The starting design is an 81-residue minibinder with no reliably predicted way of sitting on its target, a STAS/SEC14 domain-containing protein from unclassified Deltaproteobacteria. The target sequence may cover just one domain.

Target: MSEIVIDHSCKPIIFAKFTGPPEDQGILKYLDASDVDIARGEPYVLILEAMKLDTLSTTQRKLFASWIETNRLEIQRLCAGQAYVVPSVLQRMVIRSIFMLQPMPVAYKVFSTPKEAWEWCLERLEENNVTFEERIRTCPISA

Starting binder: FLELFEDGDLDNPEDRKRFIERAEKAVEFLIEALKDDDTDDDYDEEEVFDFIYRLLKKDGIIKDKPHFEIFKKIFEKVINR

Computed backbone of the complex, before any changes:
């Protein structure tokens, strides 16, 4: 059973992970949590770690794209960057296929490891003058 | 974007042209992701072909053999740029 895990313990870095093939319930949970994060009105960066994205249906890809379109202005105002941690080139193409439906309105980058994504997200926060606690400079995600 | 590929009729010259133009842009967009990240140059062109084909088929864009033949030509054109 695939679930989405969302970790807010290192704000303004928000970390999300699909632990297996995404299912409709997990996708809706992720999008609902993303609605709450946007509603808080605070600057953030997102790291999404996912595997087996090649199982996404057209309808599932459209759910992500529709969320982006609906929230485009808020994402542009609040999100300093989006990082994707995926294991293979084909999984990265799935992410691009979602952006084919609705372009990502902010900087994004794809990584093979959580540590690289974490470092990039810190750079994004600094470039956007977002204050954060020094304790988050150390990535809590072990390889 | 993907919804505009539905209902195309390849016997209609205008629909055929529209399919070719839009399919080429979709293939270019997907392959650009592979080439933008120089840490990801470890891929098999046949695997990439199969993935894009399955994606476009799953989305209803490649409906039959004439669509597939056009897609194949487009893919070879784009990957060899």

All the structures and binding outcomes here come from a model, and none has been measured. Each design mutates the reference, meaning the best binder so far, and is compared with it.

Problem. Design 1 changes F to H at position 51, in the binder's second helix, where no contacts can yet be assigned. What does a smaller, more polar ring do?

Solution. It is predicted to destabilize the complex. The binder still has no dependable placement, so contacts cannot say why.

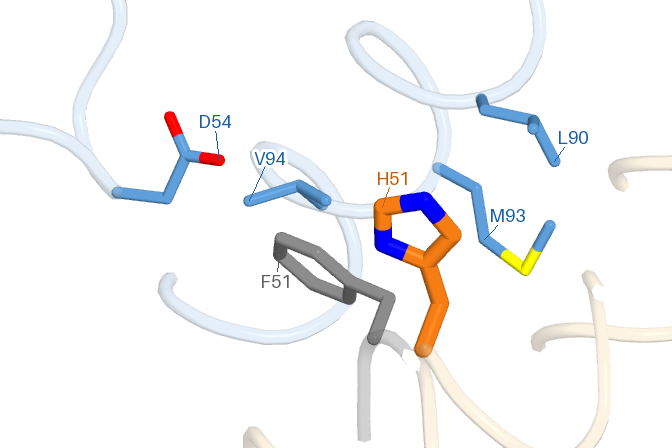
F to H at position 51 near target L90, M93 and V94, with the old side chain gray, the new one orange and target residues blue. Only one of the repeated predictions is pictured each time, with dashes for its possible hydrogen bonds; the text counts only contacts that most of the models share.

Problem. Design 2 changes A to Y at position 33, in the first helix, also without known partners. Does added bulk help?

Solution. The modelled interaction gets weaker. The large ring brings no defined binding mode, and the cause remains open.

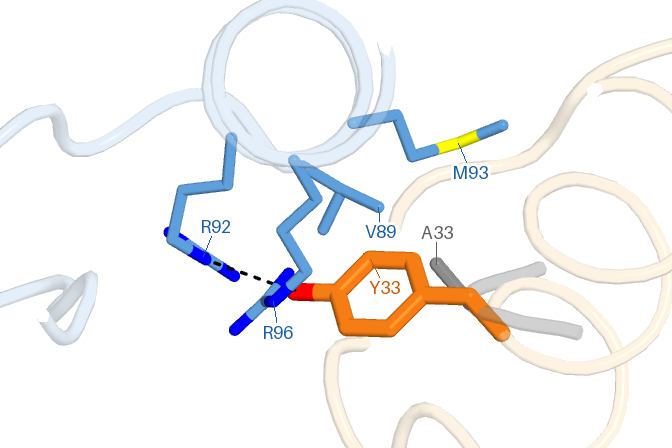
A to Y at position 33, with target V89, R92, M93 and R96.

Problem. Design 3 changes F to R at position 29, E to L at position 32 and L to F at position 34. How does this reshuffling of charge and bulk in the first helix fare?

Solution. Predicted binding weakens. With placement uncertain before and after, no single mutation can be blamed.

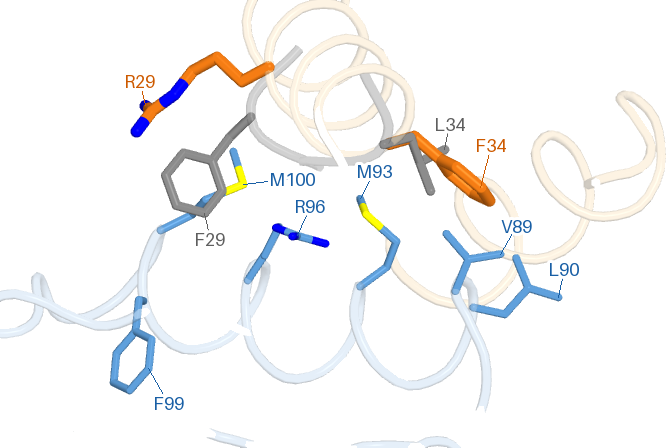
F to R at position 29 and L to F at position 34, with target M93, R96 and M100.

Problem. Design 4 changes F to Y at position 29, A to Y at position 33 and, in a loop, D to E at position 40. What follows?

Solution. The set is predicted to destabilize the complex, again without a trustworthy interface. Y33 is unfavorable alone, and its companions do not rescue it.

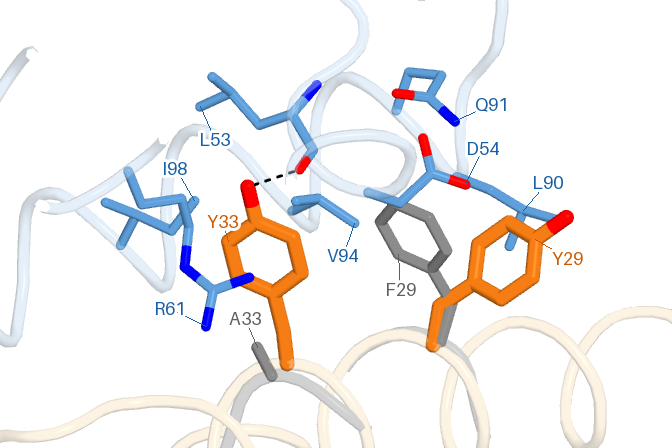
F to Y at position 29 and A to Y at position 33, with target L90, V94 and I98.

Problem. Design 5 changes I to L at position 52, K to I at position 58 and D to M at position 59. Does a more hydrophobic second helix help?

Solution. No, the modelled interaction gets weaker. Trading charges for nonpolar surface leaves the binder's location unresolved.

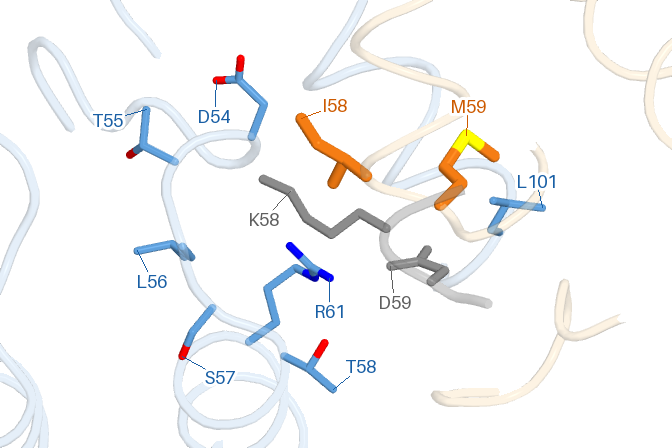
K to I at position 58 and D to M at position 59, with target T55, L56, T58 and R61.

Problem. Design 6 changes only D to V at position 59. How does removing this charge compare?

Solution. It too is predicted to destabilize the complex. No reliable contacts emerge, though valine's poor suitability for helices may contribute.

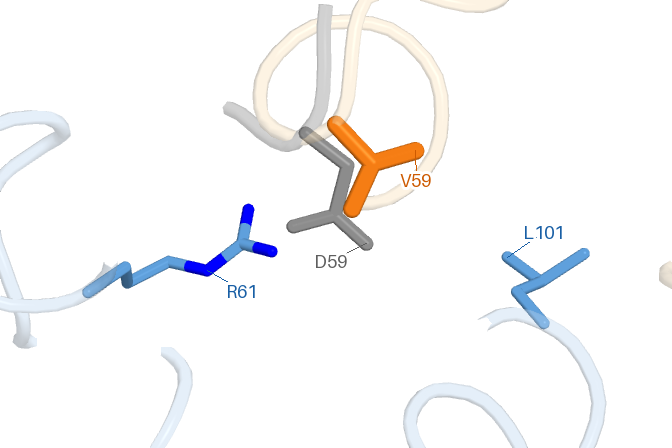
D to V at position 59, with target R61 and L101.

Problem. Design 7 changes L to F at position 30, D to E at position 37 and V to L at position 48. What does enlarging side chains in both helices and the intervening loop do?

Solution. The modelled interaction weakens, and the arrangement stays too uncertain to explain the loss.

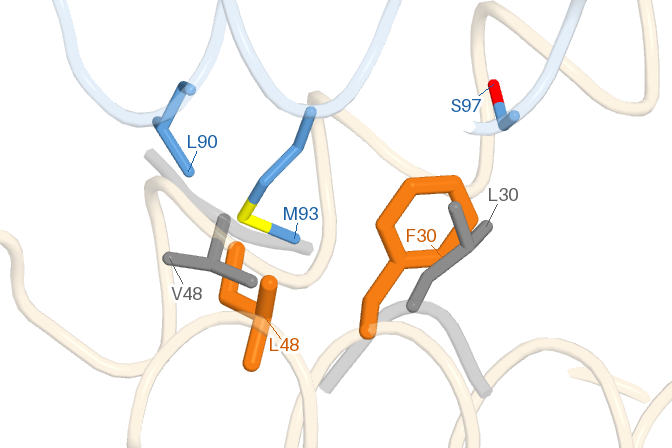
L to F at position 30 and V to L at position 48, with target L90, M93 and S97.

Problem. Design 8 changes F to L at position 29, still without assigned partners. What happens when an aliphatic side chain replaces the ring?

Solution. The mutation is predicted to stabilize the complex greatly, and this design becomes the reference. The binder now has a defined position, with L29 against target S97, M100 and L101. Leucine probably fits this largely nonpolar helical surface better than a broad, rigid ring does.

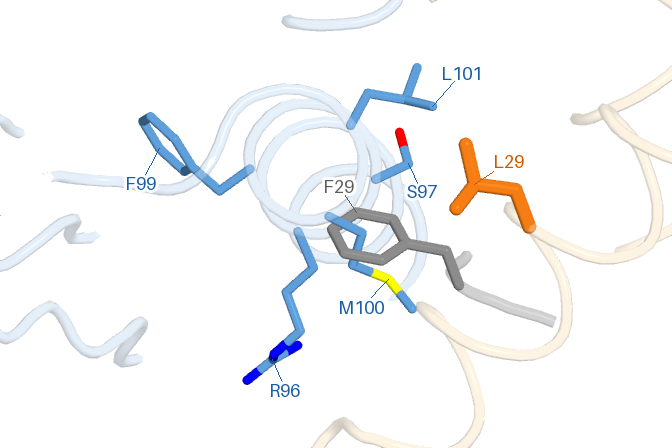
F to L at position 29, with target S97, M100 and L101.

Problem. Design 9 changes A to G at position 33, L to P at position 34 and T to R at position 39. Binder A33 touches target M93, R96 and S97, L34 rests on M93, and T39, in the loop, hydrogen bonds to R92. What is the effect?

Solution. The modelled interaction gets much weaker, and the defined placement disappears. Proline may disrupt the first helix, and the new arginine may repel target R92, but these effects are not separated.

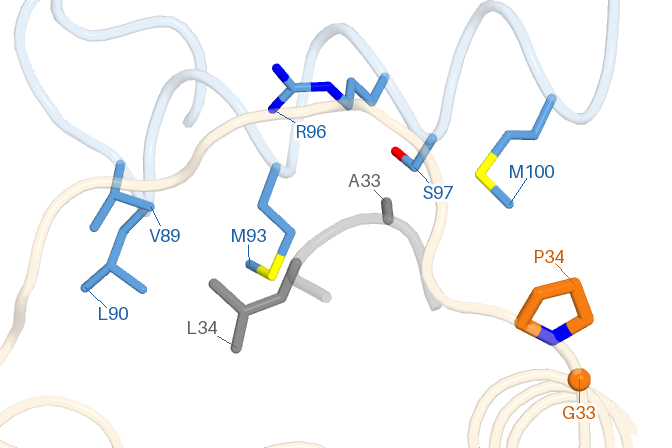
A to G at position 33 and L to P at position 34, with target M93, R96 and S97.

Problem. Design 10 changes L to F at position 34, D to S at position 37 and F to L at position 51. Binder L34 meets target M93, while D37 touches V89 and forms salt bridges with R92 and R96. Binder F51 lies against target D54, L90, Q91, M93 and V94. How does the combination fare?

Solution. It is predicted to destabilize the complex severely, leaving no reliable interface. Serine cannot form salt bridges and leucine offers less surface than phenylalanine, so either loss could matter, as could crowding at position 34.

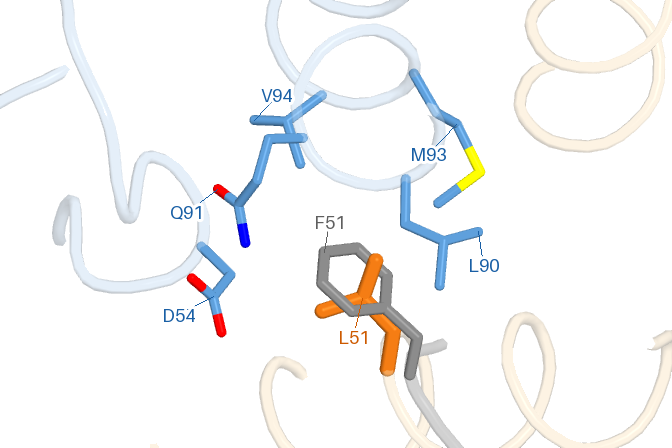
F to L at position 51, with target L90, M93 and V94.

Problem. Design 11 changes K to D at position 58. This lysine touches target T55 and hydrogen bonds to the backbone of L56. What does reversing its charge do?

Solution. The modelled interaction gets weaker, and binder D58 makes no lasting contact. A short acidic side chain probably suits this target loop poorly, lacking the reach and positive charge that let lysine approach backbone oxygens.

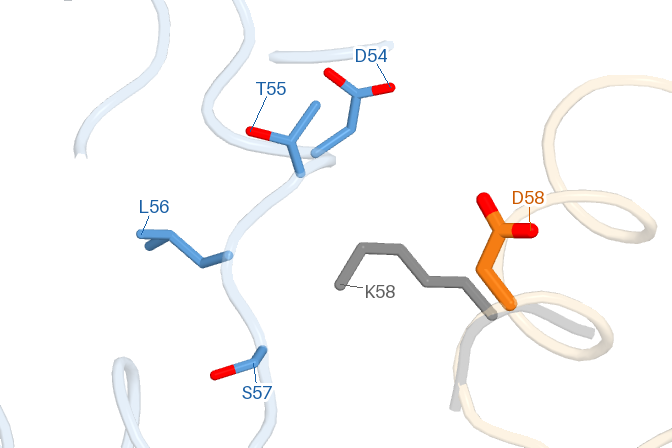
K to D at position 58, with target D54, T55, L56 and S57.

Problem. Design 12 changes E to W at position 32, D to V at position 37 and E to L at position 47. Binder E32 touches target M100, D37 pairs with R92 and R96, and E47 grazes L90. Can hydrophobic residues replace these acids?

Solution. The set is predicted to destabilize the complex heavily, and the binder's placement becomes uncertain. As in design 10, the salt bridges from D37 are removed, making them a plausible but unisolated cause.

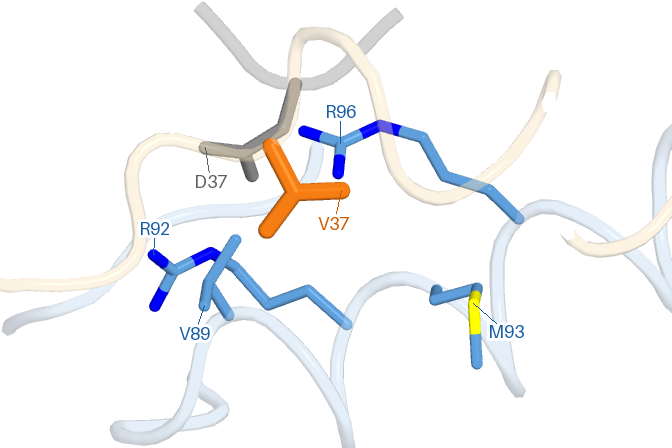
D to V at position 37, with target V89, R92 and R96.

Problem. Design 13 changes F to K at position 1, R to Y at position 22 and A to G at position 33. Binder F1, in the N-terminal loop, touches target L101. Binder R22, in the first helix, has no persistent partner, and A33 meets target M93, R96 and S97. What results?

Solution. The modelled interaction gets much stronger, and this design becomes the reference. The binder shifts on the target. Its K1 forms a salt bridge with target E69 and lies against P103, while Y22 brushes M100 and L101, and G33 only skims R92 and R96.

Nearby, binder L2 gains side-chain contact and a backbone-to-backbone hydrogen bond with target M100, and L4 settles on L101. In exchange, binder L29 leaves target S97 and L101, and E32 leaves M100. The newly anchored N-terminus may explain the gain, although credit belongs to the mutations jointly. G33 is evidently tolerated here, which casts more suspicion on the other mutations of design 9.

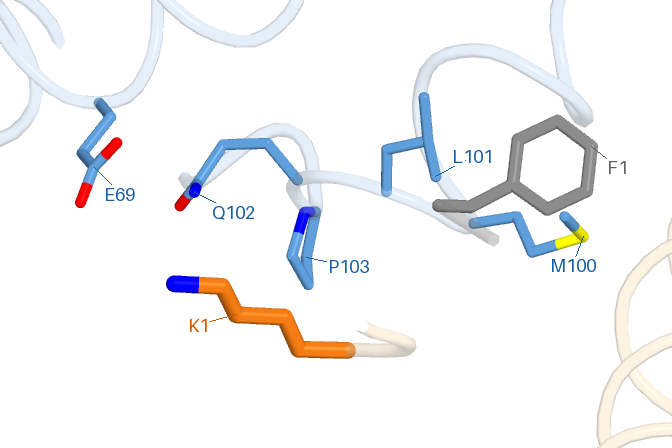
F to K at position 1, with target E69, M100, L101 and P103.

Problem. Design 14 changes L to A at position 29, L to F at position 30 and K to E at position 58. Binder L29 now touches target M100 and shares a hydrogen bond with R96 that involves backbone. Binder L30 rests on target R96, S97 and M100, and K58 bonds to the L56 backbone. How do these swaps balance?

Solution. They are predicted to destabilize the complex. Binder F30 adds target M93 to its partners, but A29 loses steady contact and E58 only grazes T58. Binder E32 also loses its salt bridge to target R96, and L34 leaves V89. These losses probably outweigh the larger ring's extra contact.

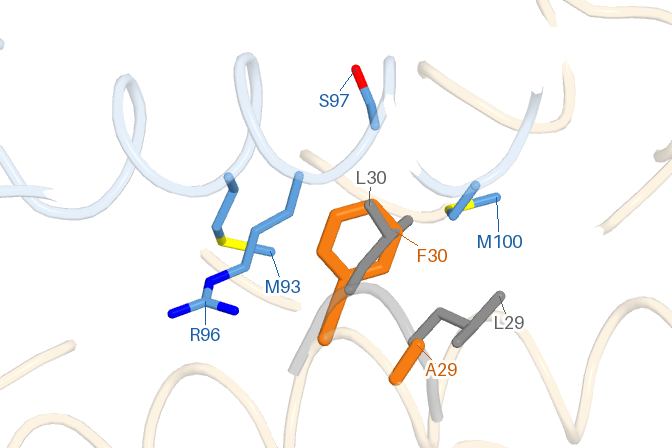
L to F at position 30 and L to A at position 29, with target M93, R96, S97 and M100.

Problem. Design 15 changes L to Q at position 29, L to I at position 34 and K to R at position 58. Binder L29 and K58 have the partners just described, and L34 touches target V89 and M93. What happens?

Solution. The modelled interaction is essentially unchanged, so the reference stays. Binder I34 keeps the same partners, Q29 lightly touches target R96 and M100, and R58 skims the loop from T55 to T58. Binder L55 loses target M100. Retaining size at position 29 and charge at position 58 may matter more than their exact hydrogen bonds.

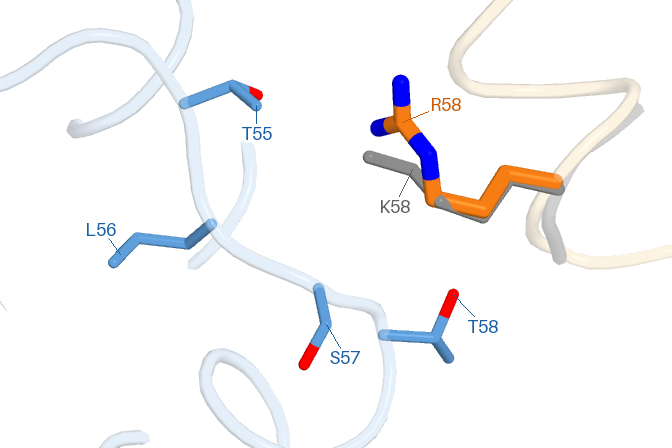
K to R at position 58, with target T55, L56, S57 and T58.

Problem. Design 16 changes Y to L at position 22, E to K at position 47 and F to Y at position 51. Binder Y22 brushes target M100 and L101, E47 grazes L90, and F51 sits on M93 and V94. What is the outcome?

Solution. Predicted binding weakens sharply, and no dependable placement remains. A hydroxyl on that nonpolar patch could be costly, but the other mutations may contribute too.

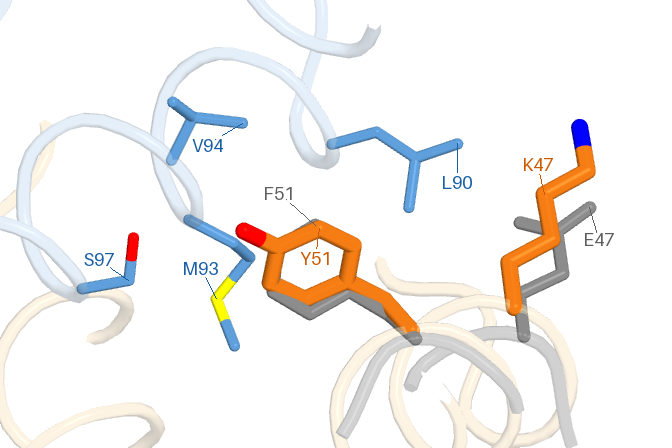
F to Y at position 51 and E to K at position 47, with target L90, M93 and V94.

Problem. Design 17 changes Y to E at position 22, D to E at position 38 and E to G at position 47. Binder Y22 and E47 touch the target only lightly, and loop residue D38 has no regular partner. What do these mutations do?

Solution. The modelled interaction gets far weaker. Binder E22 and E38 make no stable contact, and G47 still grazes target L90. Although binder L56 gains target M100, the N-terminus loosens: K1 leaves target P103, L2 loses its backbone bond to M100, and L4 leaves L101. Y22 might support that segment, or glycine might unsettle the second helix.

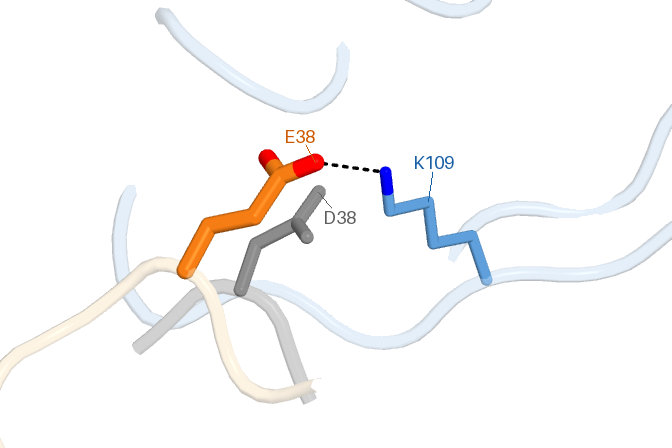
D to E at position 38, with target K109.

Problem. Design 18 changes E to Y at position 32, where the glutamate forms a salt bridge with target R96. How does the ring compare?

Solution. Predicted stability stays about the same, and the reference is kept. Binder Y32 finds no consistent partner, and L55 loses target M100. The salt bridge appears dispensable, perhaps because water competes for its charges.

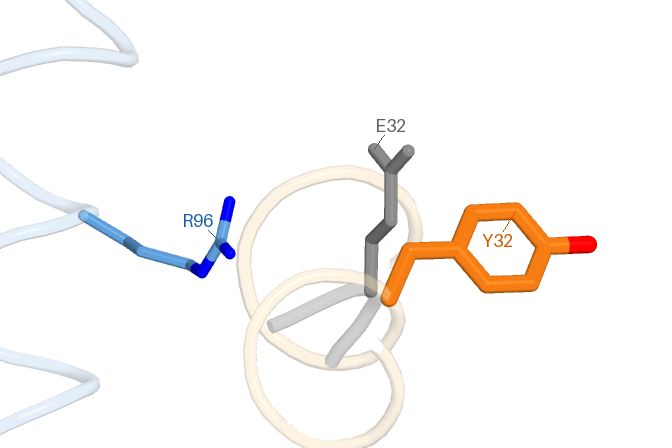
E to Y at position 32, with target R96.

The best binder overall is design 13, which carries K1, Y22, L29 and G33. Its interface is confidently modelled, and it is predicted to bind far more strongly than the start.

Final binder: KLELFEDGDLDNPEDRKRFIEYAEKAVELLIEGLKDDDTDDDYDEEEVFDFIYRLLKKDGIIKDKPHFEIFKKIFEKVINR

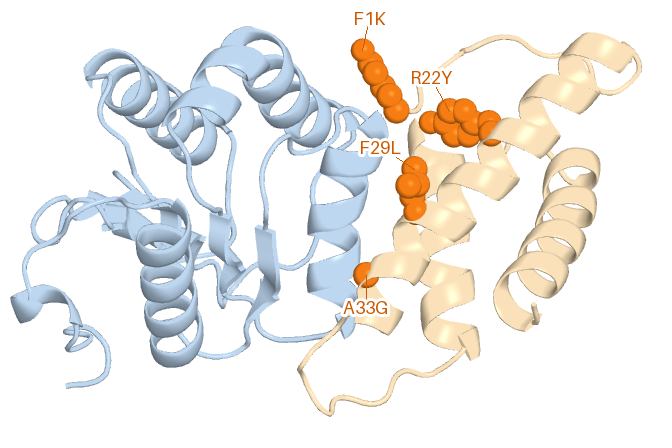
The whole final complex, with the target pale blue, the binder pale orange and side chains that differ from the start as orange spheres.

The predictions favor nonpolar coverage of the target helix running from V89 to L101. Binder L34, V48, F51 and I52 gather around target M93, with F51 also covering V94 and Y43 meeting V89. Binder L2, A26, L29, L30 and L55 surround target M100, and L4 covers L101. Position 29 appears to suit a medium-sized side chain, with leucine best supported.

Around this core, the predictions favor complementary charges: binder K1 by target E69, D37 by R92, a long basic residue at position 58 by the L56 backbone, and D59 by T58 and R61. The acid at position 32 is optional. They argue against an acid at position 58 and, less firmly because the evidence comes from combined mutations, against proline at position 34, replacing D37 or F51, and changes that loosen the binder's N-terminus.